# Sequence changes in a minibinder against a MurNAc-LAA domain protein

A phenylalanine on a target helix is the most distinctive residue of this site: a broad, greasy ring among mostly polar neighbours. It belongs to a MurNAc-LAA domain-containing protein from *Macellibacteroides fermentans*; domains of this family typically cut the bond between the sugar and peptide parts of the bacterial cell wall. The binder is a 63-residue minibinder.

Target sequence: MRKIYLIAGHNLTKSGFGTGANGFLNEAVEAIHLRDEISREMERLGVTPIRDCNTDSLNSVISWLRSKVCKKDILVDIHFNASASASANGTEVVLPNYYNAEERIIAEKLLSTITDTMGTKSRGIKTEKDTAVGTIGILNKPDCNNILLEICFITNQQDVSLYRQSSSFLAINIANILVQLSTDLK

Starting binder sequence: MDRAERLIRDPEAFERFVARLSDEPRDYLRFRYRQALNNETERRRLYFALSLFLDYLRRRFGR

Computed backbone of the complex, before any changes:
């Protein structure tokens, strides 16, 4: 059985304010909420994921992950997208620049699960170089299967409406996929 | 024919199923069912999402 690491993108300040992007939602606050809902649903199915702390810096989270993960483990980093354009929409998954076949399979399963459950547009699977920053430490430094989810655009009203309507259903279906991946047979 | 397909094909069976759910999943599934009526893409999406949800119910409650 492989471990599942659930990471919420960005963090909270010590005062409890969310960092990350802002729109109709704050990215860090909502990523933490979704991570915790998925974790609860996974526990109901008999698998306890490992979560990051809400206030840890990215460097602290990466250092911790590098010391803990096994190669077969699965790391899912939960983010929400944002754009200066209010019309930008959809779900995407970001993989390491040099992803392996298993990471691709996991990414495809998660992408279709999210888009089928929420009804968002699929933006497909991207790699780090497709992003504005070009390299993403949480994807390329921990030695395991690394997947970053961009659930939807918090700057798009329709995406946020779909997310709000489906969030518990989304947490259930993501949890089910992650439990299946954690308990898959040889 | 599997359970998700049976529920989608029969509006009365679908409604009986969702009526037993909590407000949030019930209301969302009703919305998605309406979107699926004349849209094959939305019907396929609903089928896969509902299949995962039914599998979750079976695993959690043994049914």
């Amino acid at each position: 059985m492989r471990k599942i690491y659930l990471i919420a993108g960005h963090n909270l300040t010590k005062s409890g304010f969310g960092t990350g992007a802002n729109g109709f939602l704050n990215e860090a606050v909502e990523a933490i909420h979704l991570r915790d809902e998925i974790s609860r649903e996974m526990e109901r199915l008999g698998v306890t994921p490992i979560r990051d702390c809400n206030t840890d810096s990215l460097n602290s989270v990466i250092s911790w992950l590098r010391s803990k993960v096994c190669k077969k483990d699965i790391l899912v980093d939960i983010h929400f997208n944002a754009s200066a354009s209010a019309s930008a929409n959809g779900t995407e998954v970001v993989l390491p620049n040099y992803y392996n076949a298993e990471e691709r399979i996991i990414a495809e399963k998660l992408l279709s699960t999210i888009t089928d459950t929420m009804g968002t547009k699929s933006r497909g699977i991207k790699t780090e170089k497709d992003t504005a920053v070009g390299t993403i430490g949480i994807l390329n430094k921990p030695d395991c299967n690394n997947i970053l989810l961009e659930i939807c655009f918090i700057t798009n009203q329709q995406d946020v409406s779909l997310y709000r309507q489906s969030s518990s259903f989304l947490a259930i279906n993501i949890a089910n996929i992650l439990v299946q991946l954690s308990t898959d047979l040889k | 024919m599997d359970r998700a397909e049976r529920l989608i094909r029969d509006p009365e069976a679908f409604e009986r199923f969702v009526a037993r759910l909590s407000d949030e999943p019930r209301d969302y599934l009703r919305f998605r069912y309406r979107q699926a009526l004349n849209n094959e893409t939305e019907r396929r999406r609903l089928y896969f999402a509902l299949s995962l949800f039914l599998d979750y119910l079976r695993r959690r409650f043994g049914r």

That phenylalanine is F169. Close by, the target offers nonpolar I172 and I177, the polar side chains of N173, N176 and Q180, and a stretch from T113 to K121 that includes acidic D116 and exposed backbone. The starting binder covers this surface with two helices. From helix 3, E24, Y28, L29 and R32 reach the target; from helix 4, R45, A49, L52, F53, D55, Y56 and R60 do.

Structures and outcomes alike are computed, not measured: the effect of each sequence change is inferred from how favourably a structure prediction model rates the interface. Each design below is compared with the best design so far, and a substitution is carried forward only if it improves on that design.

## 1. L52I

The L52I substitution, in helix 4, brings a predicted gain. L52 lies against the target's T113, N173 and I177, and its backbone hydrogen-bonds to N176. I52 keeps all of this and also touches the N176 side chain. Elsewhere, the binder's E24 picks up hydrogen bonds to S167. Isoleucine is as greasy as leucine but branches closer to the backbone, which may suit this surface better, though the contacts change too little to prove it. I52 is carried forward.

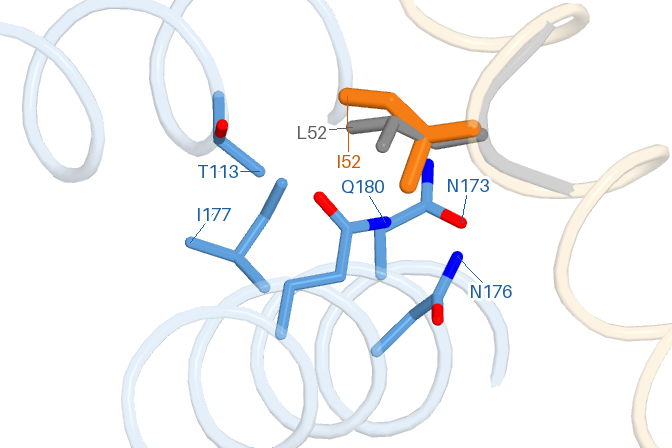
Close-up of L52I with target residues T113, N173, N176, I177 and Q180; the old side chain is gray, the new one orange and the target blue. In every panel, a dashed line is a polar contact in that particular model; a bond that most other predictions lack is treated as absent in the text.

## 2. F53Y

F53Y, the next position along helix 4, is predicted to be very harmful. In the best design so far, F53 rests against the target's F169 and I172, while its backbone hydrogen-bonds to N173. With Y53 the model no longer settles on a trustworthy arrangement of the two proteins, so no new contacts can be read. Tyrosine is phenylalanine plus a hydroxyl, so the likely problem is a polar group placed against a nonpolar patch. F53 stays.

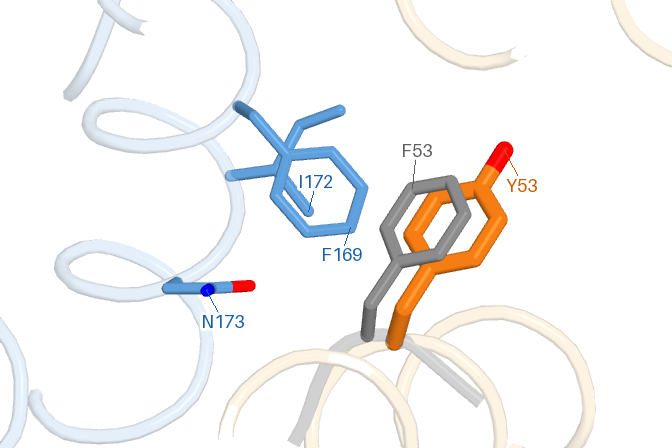
Close-up of F53Y with target residues F169, I172 and N173.

## 3. A49S

For A49S, one helical turn before F53, predicted binding is far weaker. A49 is a small residue that sits against the target's D116, T117 and F169, with a backbone hydrogen bond to N173. S49 leaves the model without a dependable placement. Serine is only slightly larger than alanine but adds a hydroxyl, and this close-fitting spot probably has little room for an extra polar group. A49 is retained.

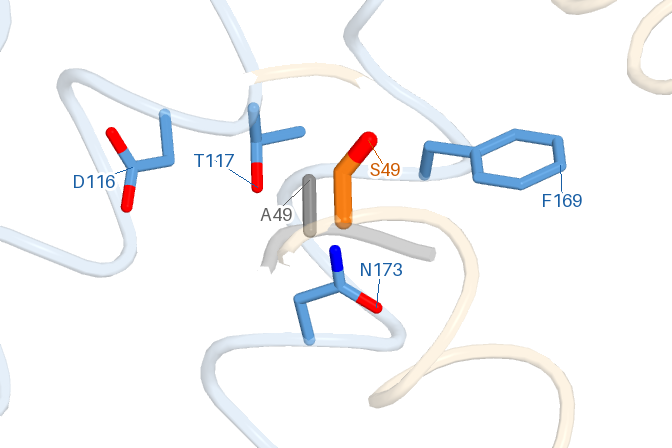
Close-up of A49S with target residues D116, T117, F169 and N173.

## 4. F53G

F53G brings a large predicted loss. Glycine has no side chain, so nothing remains at this position to cover the target's F169 and I172 as the phenylalanine ring does. The model gives no reliable complex for G53. The simplest inference is that the missing nonpolar surface costs the interface dearly, although glycine also loosens helices, and the two effects cannot be separated here. F53 stays.

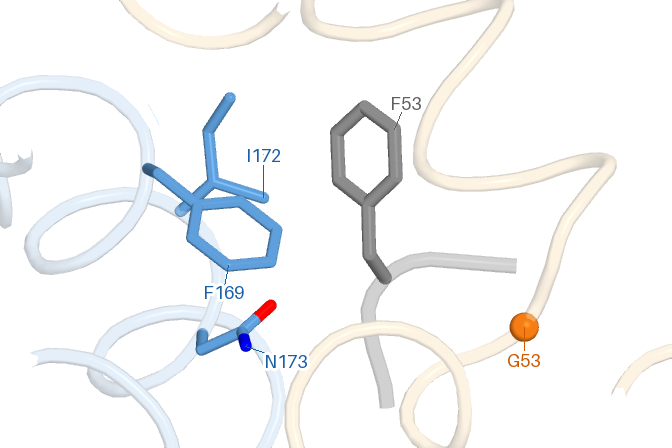
Close-up of F53G, laid onto the earlier design's pose, with target residues F169, I172 and N173.

## 5. F53W

With F53W, the modelled interaction gets much weaker. Tryptophan is aromatic and largely nonpolar, so it might seem a natural partner for the target's F169 and I172. Yet the model cannot place the W53 design with any confidence. Tryptophan is bulkier than phenylalanine, and its size is the probable obstacle: being aromatic is not enough at this position. The best design so far is unchanged.

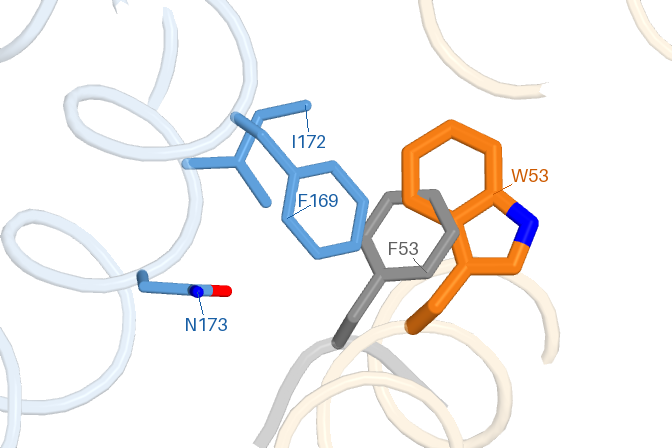
Close-up of F53W with target residues F169, I172 and N173.

## 6. F53V

F53V is predicted to be strongly harmful. Valine is nonpolar, like the phenylalanine it replaces, but much smaller and without a ring. The contacts F53 makes with the target's F169 and I172 have no dependable counterpart, because the predicted complex is again uncertain. Greasiness alone therefore seems insufficient; the side chain probably also has to fill the space that phenylalanine fills. F53 remains.

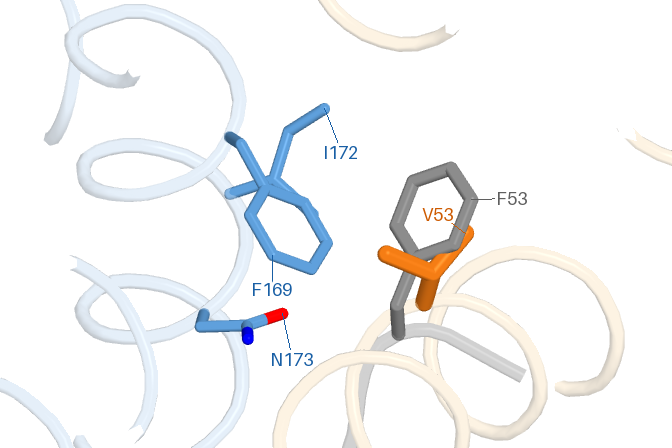
Close-up of F53V, laid onto the earlier design's pose, with target residues F169, I172 and N173.

## 7. D55E

D55E, further along helix 4, results in a large predicted loss. D55 hydrogen-bonds to the target's N176 and Q180, both uncharged polar residues. Glutamate has the same negative charge on a side chain one carbon longer, yet the model finds no convincing pose for E55. Since charge is preserved, the added length is the likely culprit. D55 is kept.

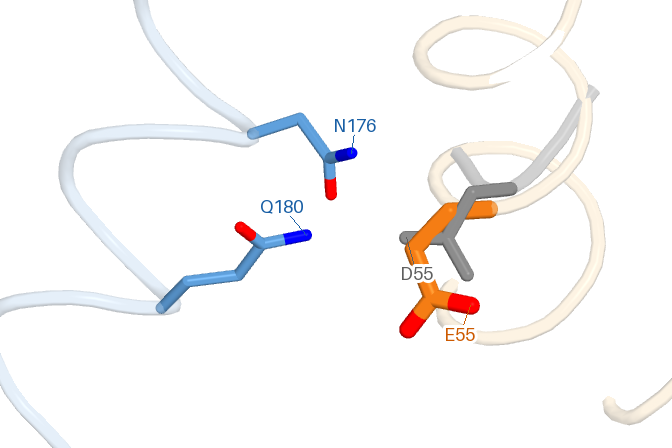
Close-up of D55E with target residues N176 and Q180.

## 8. F48N

F48N, in helix 4 beside A49, is predicted to be helpful. F48 makes only slight contact with the target's D116, so its large nonpolar ring contributes little there. N48 hydrogen-bonds to D116 and sits directly against it. A polar side chain is a more natural neighbour for a charged aspartate than a greasy ring, which plausibly accounts for the gain. The best design so far now carries both I52 and N48.

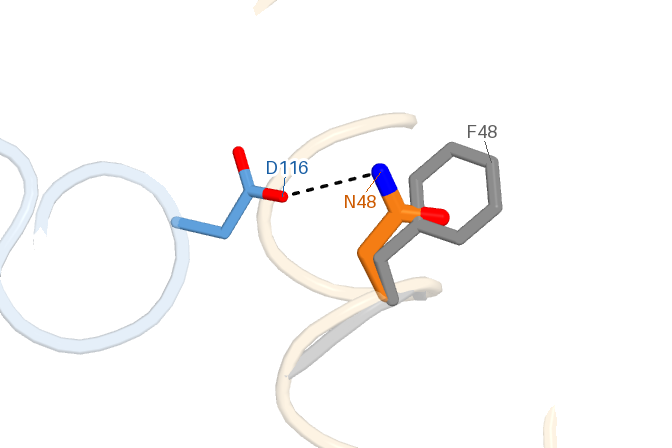
Close-up of F48N with target residue D116.

## 9. R32Q

Predicted binding is weaker with R32Q, in helix 3. R32 hydrogen-bonds through its side chain to the target's backbone at D116 and T117, and Q32 still does so. What disappears lies nearby: the binder's R45 loses its salt bridge with D116 and its bond to the backbone of T115, and A49 moves off D116. E24 gains some contact with S168. Glutamine lacks arginine's positive charge, which may matter beside acidic D116. R32 stays.

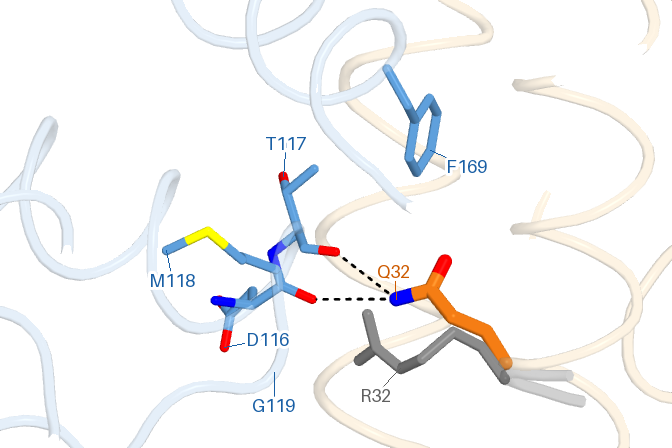
Close-up of R32Q with target residues D116, T117, M118, G119 and F169.

## 10. D55H

D55H is predicted to be very harmful. H55 retains a hydrogen bond to the target's N176 but loses the one to Q180. Further off, E24 loses its bond to S168, and the backbone of F53 its bond to N173. Histidine is bulkier than aspartate and lacks its negative charge; either difference could upset this position, and the contacts do not say which. D55 is retained.

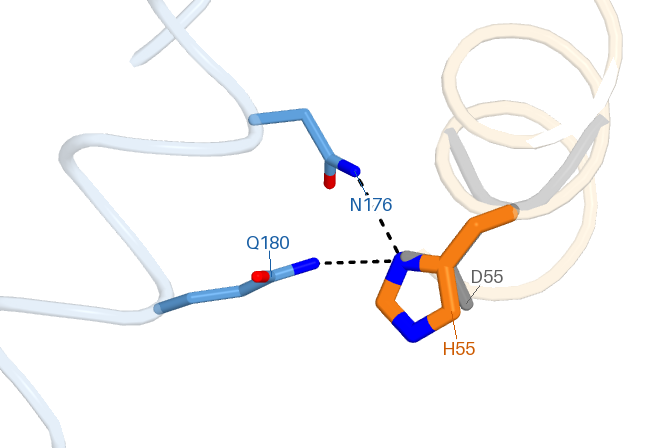
Close-up of D55H with target residues N176 and Q180.

## 11. E24D

E24D, in helix 3, is predicted to be harmless, with no real change in either direction. E24 hydrogen-bonds to the target's S168, whereas D24 only grazes it. Aspartate has the same charge but a shorter reach, which fits the lost bond. That the loss goes unpunished suggests this bond adds little to the modelled interaction. Without a gain, E24 stays.

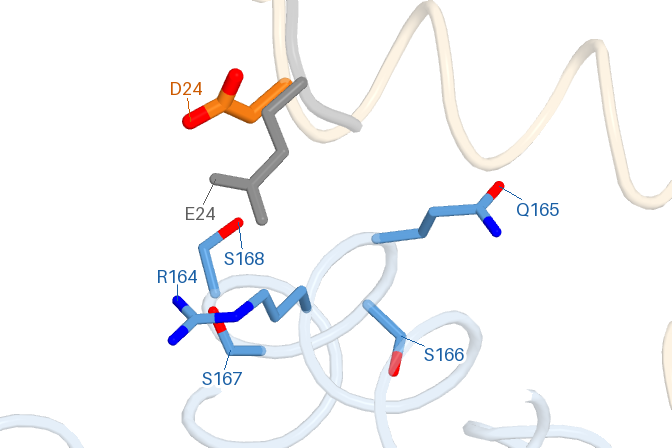
Close-up of E24D with target residues R164, Q165, S166, S167 and S168.

## 12. P25I

P25I, next to E24 in helix 3, brings a predicted gain. P25 only brushes the target's S168. I25 reaches F169 instead and lies against its ring, while the neighbouring E24 settles more closely on S168. A larger nonpolar side chain meeting an aromatic ring is a favourable pairing, and the likeliest source of the improvement. I25 joins I52 and N48 in the best design so far.

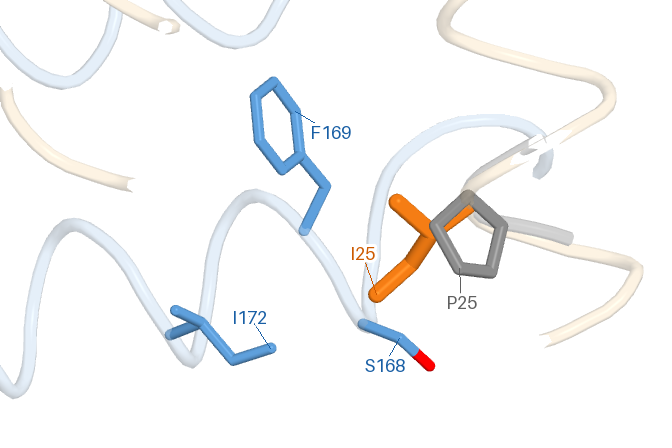
Close-up of P25I with target residues S168, F169 and I172.

## 13. R59L

R59L, near the end of helix 4, makes no appreciable difference to predicted binding. R59 sits at the rim, in slight contact with the target's L45, N176 and Q180. L59 remains just as peripheral, near L45 and N176. Swapping a long charged side chain for a nonpolar one matters little here, presumably because neither is much engaged with the target. R59 is kept.

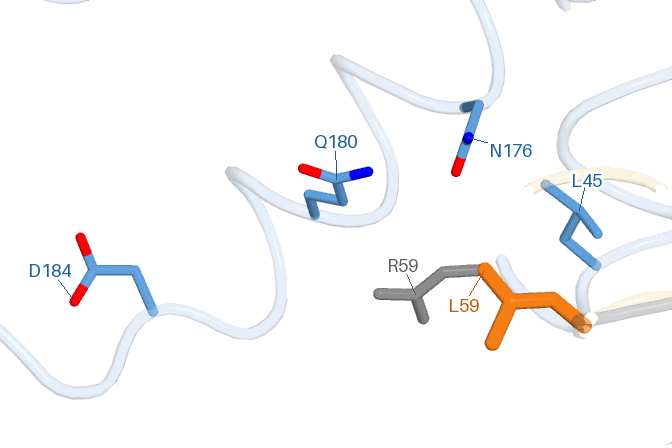
Close-up of R59L with target residues L45, N176, Q180 and D184.

## 14. R45K

R45K, in helix 4, is predicted to be neutral. R45 forms a salt bridge with the target's D116, hydrogen-bonds to the backbone of T115 and T120, and touches G119. K45 keeps only its contact with D116. Lysine is also positively charged, so a general attraction to the aspartate may be what counts, more than the individual bonds. The best design so far keeps R45.

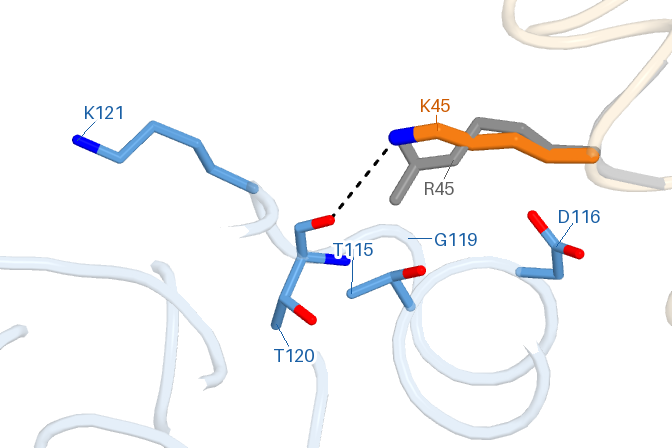
Close-up of R45K with target residues T115, D116, G119, T120 and K121.

## 15. Y28P

Y28P, in helix 3, leaves the modelled interaction about as strong as before. Y28 hydrogen-bonds to the target's backbone at T117 and M118 and lies against Q165, S166 and F169. P28 gives up those bonds but still touches the same three residues. I25 gains contact with S168 and I172, while E24 loses its bonds to S167 and S168. Those gains may offset the losses, but the result deserves caution, since proline usually disrupts a helix. Y28 stays.

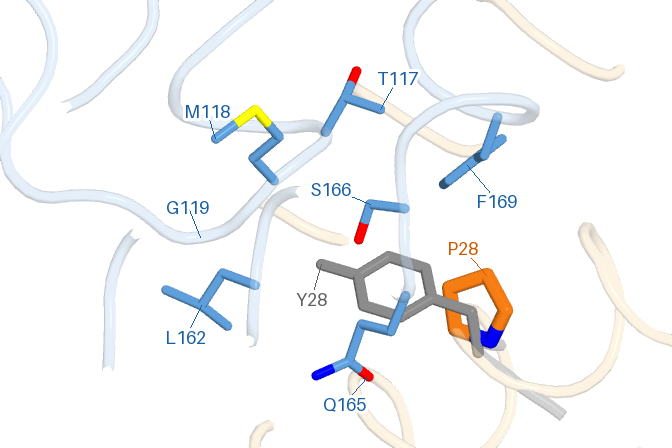
Close-up of Y28P with target residues T117, M118, G119, L162, Q165, S166 and F169.

## 16. A49E

A49E causes a large predicted loss. The small A49, set against the target's D116, T117 and F169, becomes a long, negatively charged side chain, and the model can no longer place the binder reliably. Glutamate is bulky for this close contact and would also bring negative charge towards D116, so size, charge or both may be to blame. A49 is retained.

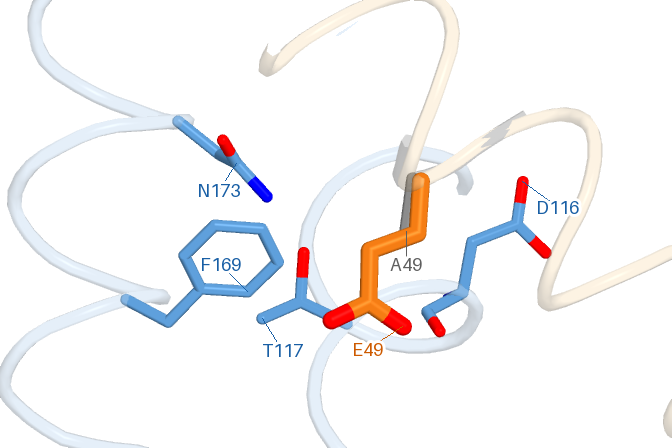
Close-up of A49E with target residues D116, T117, F169 and N173.

## 17. Y28F

Y28F is predicted to be harmless. F28 lacks the tyrosine hydroxyl, and with it the hydrogen bonds to the target's backbone at T117 and M118. The ring still lies against Q165, S166 and F169, and now touches M118 too. The hydroxyl therefore appears dispensable in the model, in line with what proline shows at the same position. Y28 stays for want of a gain.

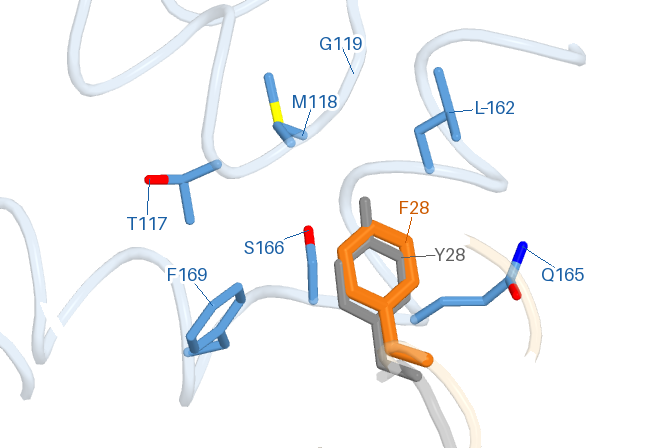
Close-up of Y28F with target residues T117, M118, G119, L162, Q165, S166 and F169.

## 18. E24S

With E24S, predicted binding is essentially unchanged. E24 hydrogen-bonds to the target's S167 and S168 and rests against S168; S24, short and uncharged, merely skims Q165 and S168. As with aspartate, losing these bonds carries no visible cost, so the model seems to place little weight on this edge of the interface. E24 is kept.

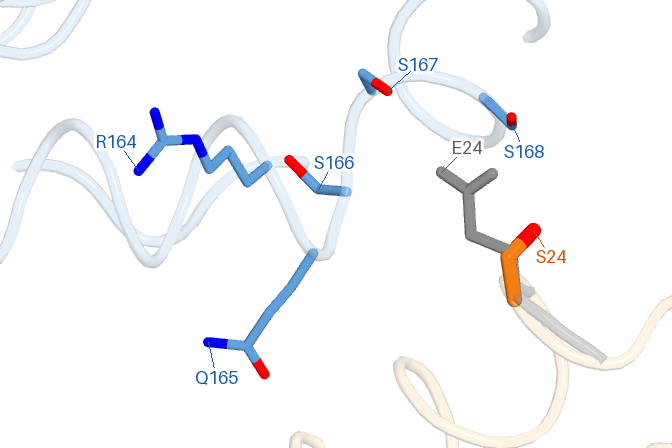
Close-up of E24S with target residues R164, Q165, S166, S167 and S168.

## The best design overall

The best design combines L52I, F48N and P25I, and its predicted binding is far stronger than that of the starting design. The model is confident of its interface, but whether it binds in reality is unknown.

Final binder sequence: MDRAERLIRDPEAFERFVARLSDEIRDYLRFRYRQALNNETERRRLYNALSIFLDYLRRRFGR

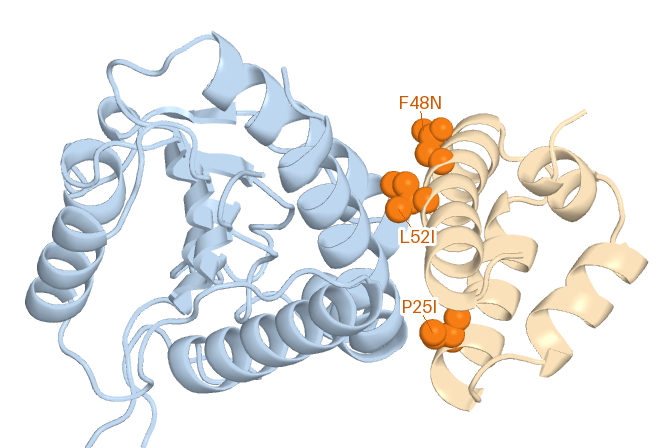
The whole final complex, with the target in pale blue, the binder in pale orange and the side chains that differ from the start as orange spheres.

## What this target wants from a binder

The predictions favor a closely fitted helix 4. Position 53 carries the interface against F169 and I172 and calls for phenylalanine itself: a hydroxyl, a larger ring, a smaller nonpolar side chain and no side chain at all are each predicted to be very harmful. Position 49 calls for alanine, since both serine and glutamate fail there. Position 55 calls for aspartate, facing N176 and Q180; neither a longer acid nor histidine replaces it.

Around D116, the predictions favor polar or positively charged side chains: asparagine at 48, arginine at 32, and either arginine or lysine at 45. Nonpolar side chains suit two other places, with isoleucine at 25 against F169 and isoleucine over leucine at 52, though the reason for the latter remains unclear.

Positions 24, 28 and 59 tolerate the changes tried, so hydrogen bonds at 24 and 28 look like poor places to seek improvement. What to avoid, above all, is added bulk or polarity where helix 4 sits closest to the target, and the assumption that a similar residue will do: in these predictions, a single extra hydroxyl or carbon can cost as much as a drastic change.